The target is epoxyqueuosine reductase QueH.

Target sequence: MEARDILVHACCGPCSTASIERLLEDGWNPVLYFSNSNIFPQEEAERRYEALLQVAHSYQLQVIHERYDHESWLQSIQGHEMEKEGGLRCEKCFAYNLSQAAAKAQALGFSHFTTTLTVSRFKNSKLIFAVGQQLEGFECIDFKKKGGFEKSVQLSKELGIYRQQYCGCEFSMH

Starting minibinder sequence: QLTREEALAFRERQRNFFARWFRRQVKGNERLIEETGAEYDRRLEAFVARAEAGGATQADKRALNRELVDFLFQQRKRA

Every structure and outcome described here is computed, and none has been confirmed by experiment.

The first trial is p.Lys61Ala, and with it the predicted complex seems more loosely bound than the starting one. Lys61, on the binder's third helix, lies against target Glu43 and forms salt bridges with both Glu43 and Glu46. Alanine has neither the reach nor the charge to do this, which probably explains the loss, although the variant cannot be placed reliably on the target. The starting design remains the current lead.

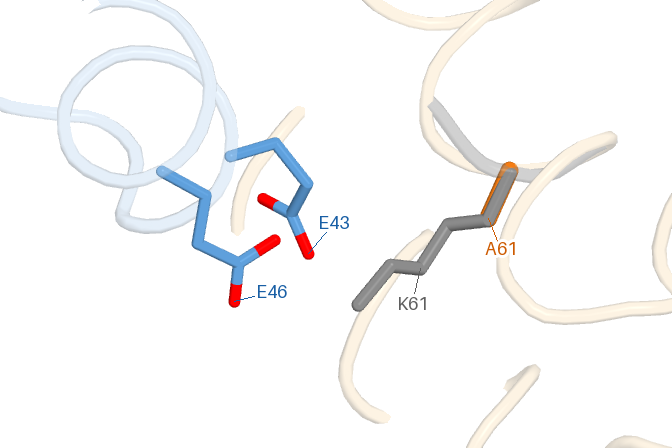
The p.Lys61Ala variant is overlaid on the earlier pose, with the old side chain in gray, the new one in orange, and target Glu43 and Glu46 in blue. These views use one predicted model apiece and draw its polar contacts as dashes; the description keeps to bonds found in a majority of the models.

Predicted engagement of the target by the p.Trp21Lys variant wanes sharply. Trp21, on the binder's first helix, rests against target Tyr166 and Glu170 and hydrogen-bonds to the backbone of Ser172. Lysine might look like a partner for that glutamate, but it yields no dependable pose. A reasonable inference is that this spot needs nonpolar surface more than it needs a complementary charge.

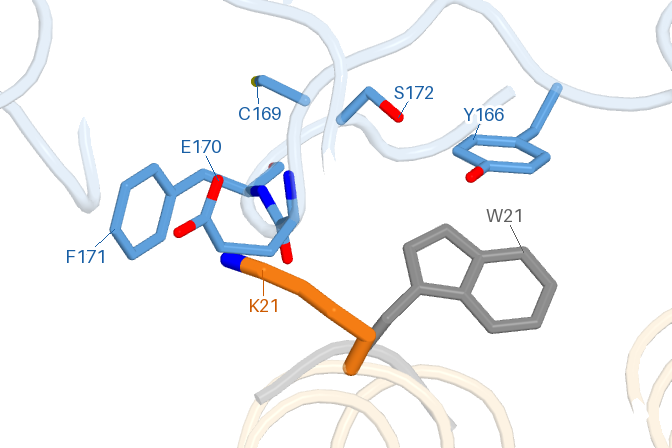
The p.Trp21Lys variant is overlaid on the earlier pose near target Tyr166, Glu170 and Ser172.

Against the current lead, p.Asn16Lys is predicted to bind far more strongly. This first-helix position touches target Phe40 both before and after the change. Elsewhere, binder Arg20 gains contact with target Phe171, while binder Arg62 loses its salt bridge to target Glu50 and binder Asp70 loses its hydrogen bond to target Gln165. These shifts do not readily explain so large a gain. Lysine favors a helix more than asparagine does, and its charge may suit this glutamate-rich site. The variant becomes the current lead.

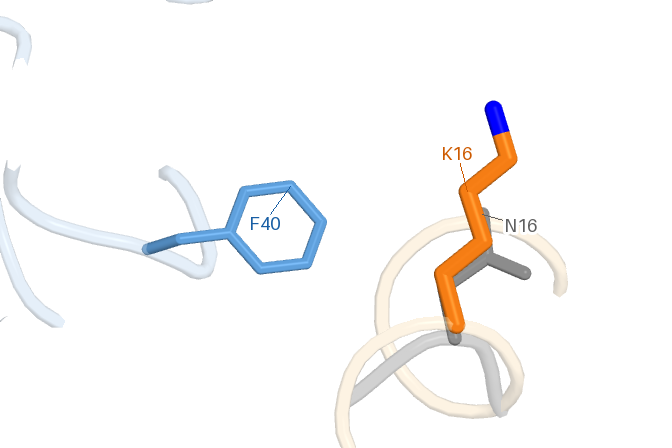
The p.Asn16Lys change is shown beside target Phe40.

The computed consequence of p.Gln14Glu is greatly weakened binding. Gln14, on the binder's first helix, only grazes target Pro41 and Glu43, and the variant's placement is uncertain. Glutamate has nearly the same shape as glutamine, so the likely cost is a negative charge near target Glu43. Even a residue at the edge of an interface can matter.

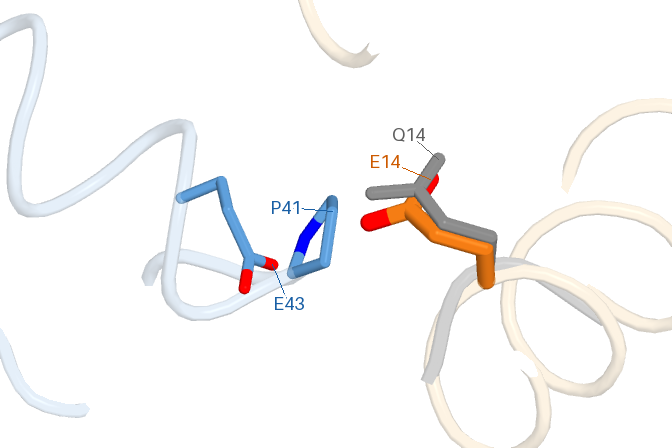
The p.Gln14Glu variant is overlaid on the earlier pose near target Pro41 and Glu43.

For p.Trp21Tyr, the predicted effect on complex formation is a gain. Tyrosine keeps the packing against target Tyr166 and Glu170, but gives up the hydrogen bonds that binder Trp21 makes to the backbone of target Glu170 and Ser172. Binder Arg20 also loses touch with target Phe171. The contacts alone do not account for the improvement, though a smaller ring may fit more comfortably. Tyr21 joins Lys16 in the current lead.

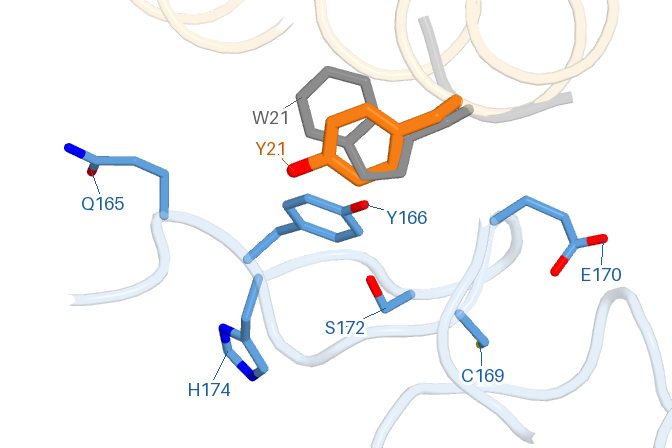
The p.Trp21Tyr change is shown with target Tyr166, Glu170 and Ser172.

With p.Tyr21Asn, the binder is expected to grip the target far worse. The change removes the ring that lies against target Tyr166 and Glu170, and no trustworthy arrangement emerges. Asparagine is short and polar, so this result, like the lysine one, suggests that binder position 21 needs a substantial hydrophobic surface.

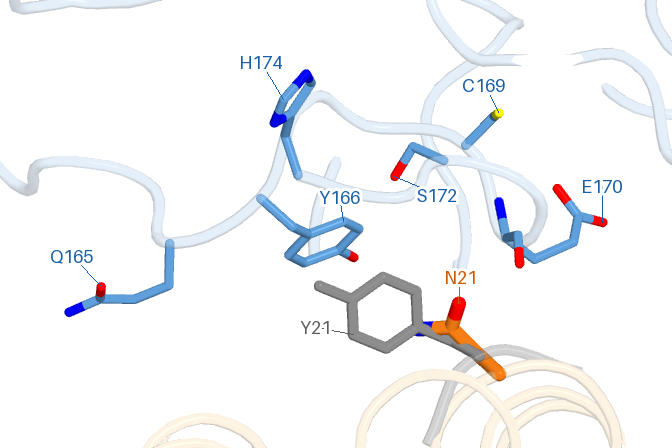
The p.Tyr21Asn variant is overlaid on the earlier pose near target Tyr166, Cys169 and Glu170.

With p.Arg13Glu, the modelled complex seems much more loosely bound. In the current lead, Arg13 extends from the first helix to lie along target Phe40 and Gln42 and form a salt bridge with Glu43. The variant's contacts are uncertain, but reversing the charge would turn that attraction into repulsion, and the shorter side chain would offer less packing surface.

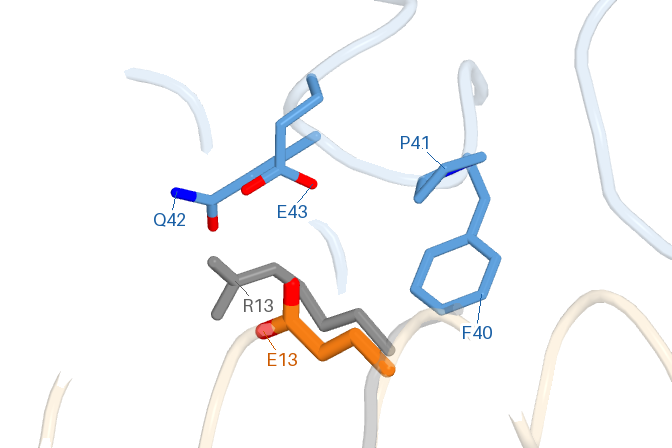
The p.Arg13Glu variant is overlaid on the earlier pose near target Phe40, Gln42 and Glu43.

Engagement of the target by the p.Gln25Asp variant falls steeply in the prediction. Gln25, on the binder's first helix, hydrogen-bonds to the backbone of target Ser172. Aspartate is shorter, and its charged side chain cannot donate a hydrogen bond as an amide can. Either difference could break this link to the target loop, though there is no reliable pose to check.

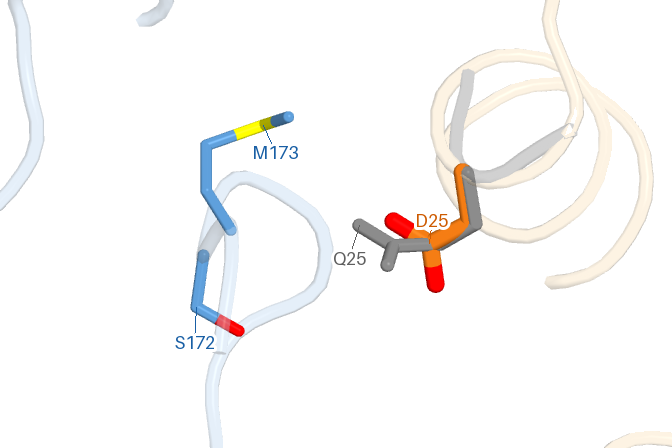
The p.Gln25Asp variant is overlaid on the earlier pose near target Ser172 and Met173.

Compared with the current lead, p.Arg20Asn is far weaker in predicted binding. Arg20, on the binder's first helix, both packs against target Glu170 and pairs with its charge. Asparagine still touches target Glu170 and adds contact with Phe171, but the salt bridge is gone. Since packing survives, the charge pairing is probably much of what arginine contributes.

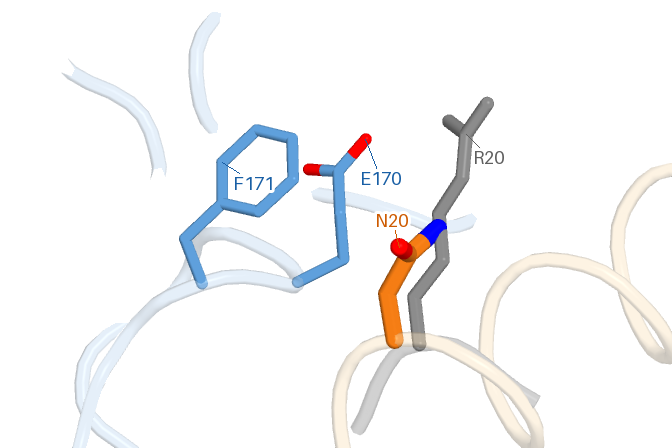
The p.Arg20Asn change is shown with target Glu170 and Phe171.

The predicted consequence of p.Phe17Tyr is severely weakened binding. Phe17, on the binder's first helix, nestles among target Phe40, Pro41 and Tyr166, bridging loops that are far apart in sequence. Tyrosine adds only a hydroxyl, yet the binder can no longer be positioned with confidence. The space may be too snug for a larger ring system, or too nonpolar to satisfy a hydrogen-bonding group.

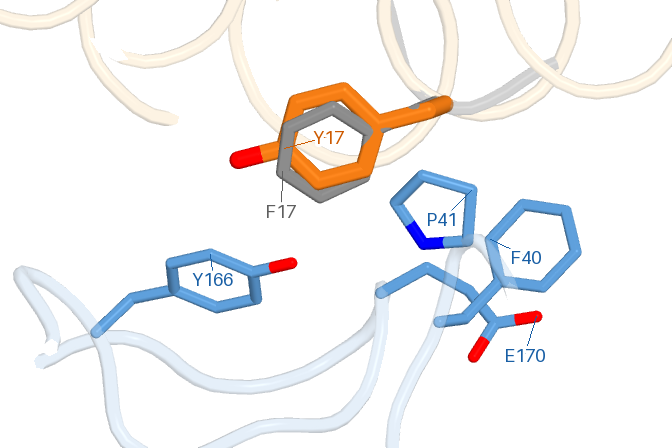
The p.Phe17Tyr variant is overlaid on the earlier pose near target Phe40, Pro41 and Tyr166.

For p.Arg66Tyr, the computed effect on complex formation is a large loss. Arg66, on the binder's third helix, lies against target Arg47. Removing a positive charge beside another might seem helpful, but arginines can stack through their flat guanidinium groups, and a stiff ring may not reproduce that fit. With the variant's pose in doubt, the contacts leave the size of the loss unexplained.

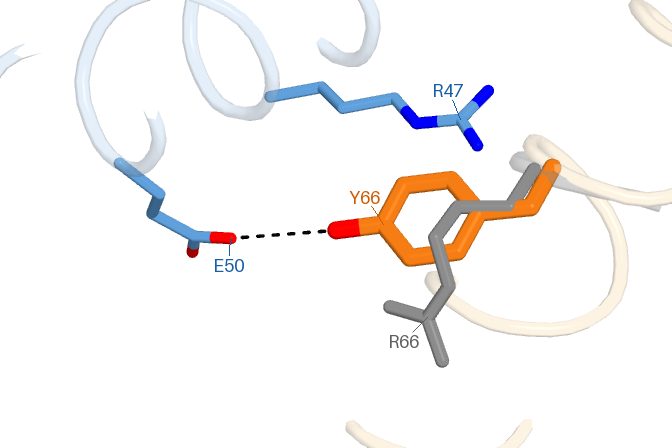
The p.Arg66Tyr change is shown with target Arg47 and Glu50.

With p.Phe73Leu, the binder is predicted to hold the target much less well. Phe73, on the binder's third helix, presses against target Gln165 and Tyr166, whereas the leucine variant finds no convincing placement. Leucine is still hydrophobic, so this patch appears to need the reach or the broad, flat face of an aromatic ring.

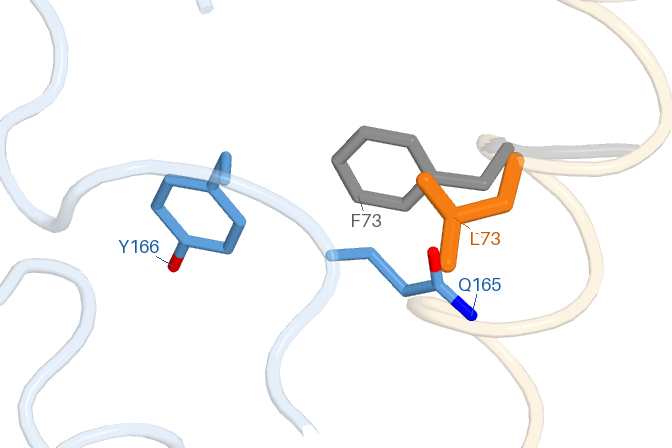
The p.Phe73Leu variant is overlaid on the earlier pose near target Gln165 and Tyr166.

With p.Asn65Met, the computed complex seems far more loosely bound. Asn65, on the binder's third helix, sits against target Glu43, the glutamate that binder Arg13 also engages. Where methionine would settle is unclear, but a longer, nonpolar side chain could crowd this charged cluster or deprive it of water.

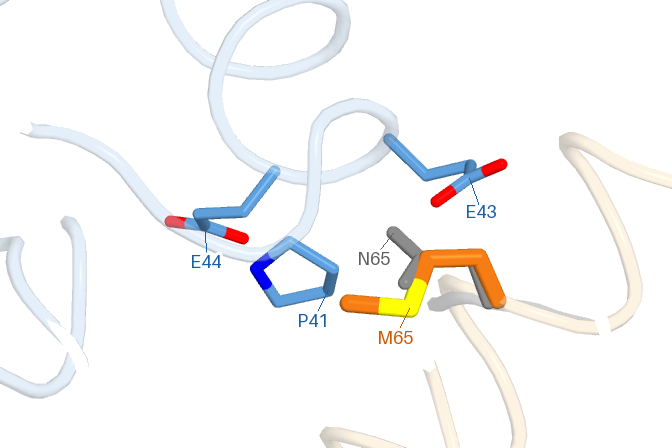
The p.Asn65Met change is shown with target Pro41, Glu43 and Glu44.

Modelled engagement of the target by the p.Asp70Glu variant drops sharply. In the current lead, Asp70 on the third helix forms a salt bridge with target Arg47. Glutamate keeps the charge and adds a methylene group, yet gives no dependable pose. This suggests that the exact placement of the carboxylate matters.

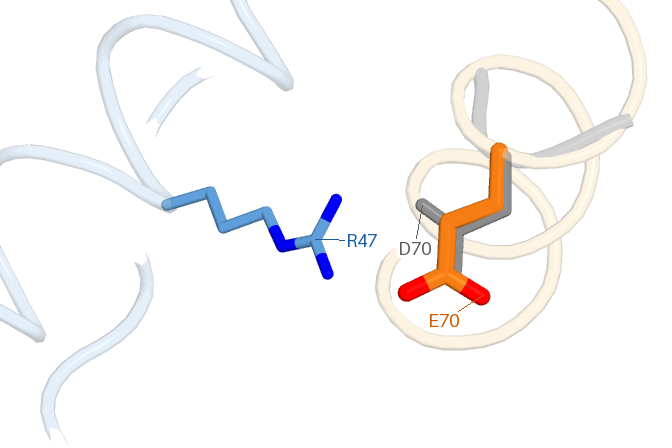
The p.Asp70Glu variant is overlaid on the earlier pose near target Arg47.

Set against the current lead, p.Arg13Lys is expected to bind far more weakly. Lysine could in principle keep the salt bridge to target Glu43, although its contacts cannot be read with confidence. Together with the glutamate trial, this implies that positive charge alone is not enough at binder position 13. Arginine's flat, hydrogen-bonding tip may be what lets it engage target Glu43 while resting on Phe40 and Gln42.

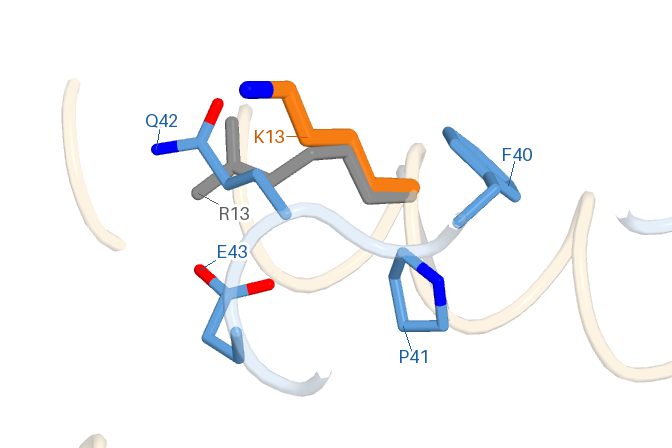
The p.Arg13Lys variant is overlaid on the earlier pose near target Phe40, Gln42 and Glu43.

The modelled consequence of p.Tyr21Leu is strengthened binding. Leucine retains the packing against target Tyr166 and Glu170, and the hydrogen bond between this position's backbone and that of Glu170 returns. Nearby, binder Arg20 regains contact with target Phe171, and binder Gln25 now leans on target Met173. A compact hydrophobic side chain may let the helix settle better against this loop, without the polarity of lysine or asparagine. Leu21 replaces Tyr21 in the current lead, and Lys16 stays.

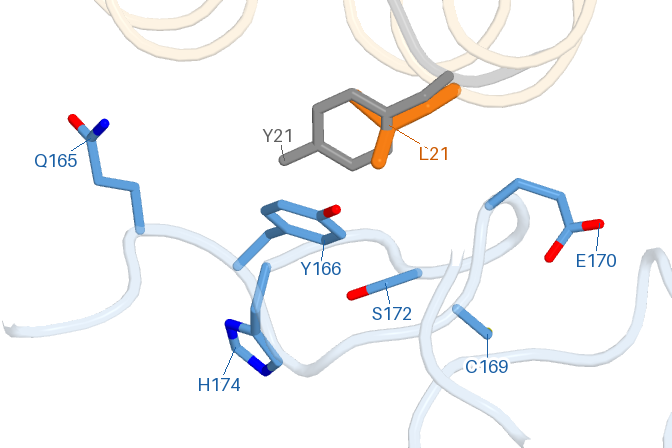
The p.Tyr21Leu change is shown with target Tyr166, Glu170 and Ser172.

For p.Asp70Tyr, the expected effect on complex formation is a heavy loss. Binder Asp70 now hydrogen-bonds to target Gln165 as well as pairing with Arg47. Tyrosine removes the charge and adds bulk, and the resulting pose is unreliable. Since glutamate also fares poorly, a short acidic side chain seems the best match here.

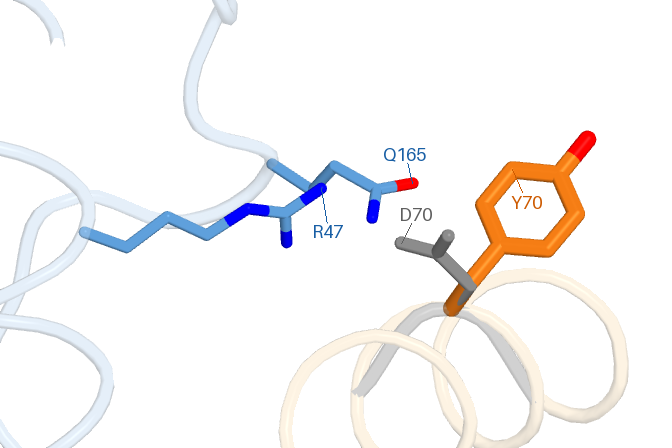
The p.Asp70Tyr variant is overlaid on the earlier pose near target Arg47 and Gln165.

With p.Phe17Trp, the binder's predicted grip on the target is much worse. The indole would have to fit where phenylalanine meets target Phe40, Pro41 and Tyr166, and no credible arrangement is found. Like tyrosine, tryptophan is larger and carries a polar group, which supports the idea of a snug, nonpolar site.

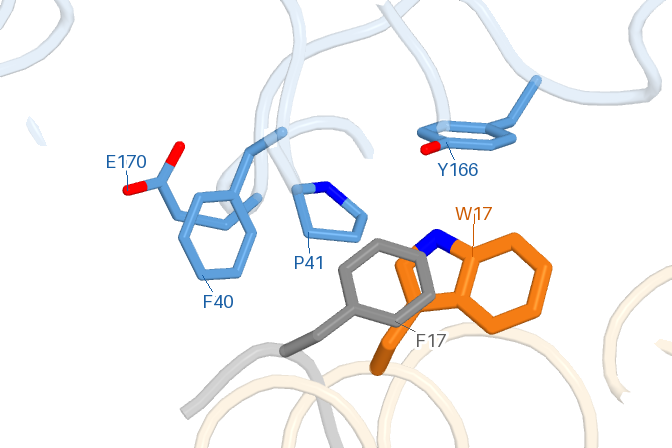
The p.Phe17Trp change is shown with target Phe40, Pro41 and Tyr166.

The best design in the series carries p.Asn16Lys and p.Trp21Leu relative to the start. It ranks far above the starting design in predicted binding, and its interface is modelled with confidence.

Final sequence: QLTREEALAFRERQRKFFARLFRRQVKGNERLIEETGAEYDRRLEAFVARAEAGGATQADKRALNRELVDFLFQQRKRA

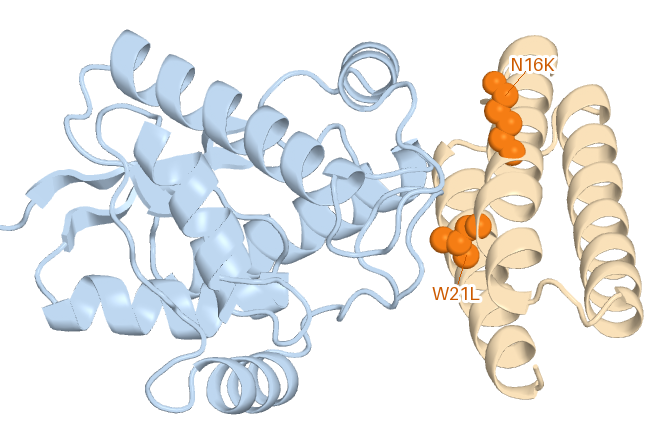
The whole final complex is shown with the target in pale blue, the binder in pale orange, and the side chains that differ from the start as orange spheres.

The predictions favor a binder whose first and third helices present a closely fitted hydrophobic center to target Phe40, Pro41 and Tyr166. That means phenylalanine at binder positions 17 and 73, and a nonpolar side chain at 21, where leucine ranks above tyrosine and tyrosine above tryptophan.

Around that center, they favor specific charged and polar partners. Binder Arg13 and Lys61 pair with target Glu43, with binder Asn65 alongside. Binder Arg20 pairs with target Glu170, and binder Asp70 with target Arg47. Lysine is preferred to asparagine at binder position 16, and arginine to tyrosine at 66. Binder Gln25 and Arg24 hydrogen-bond to the backbone of the target's loops, although no trial tests Arg24.

On the binder, the predictions argue against acidic residues at 13, 14 and 25, removing the positive charge at 20 or 61, larger rings at 17, lysine or asparagine at 21, and methionine at 65. Even conservative changes deserve caution, since lysine at 13, glutamate at 70 and leucine at 73 each keep the general chemistry and still lose a great deal of predicted binding.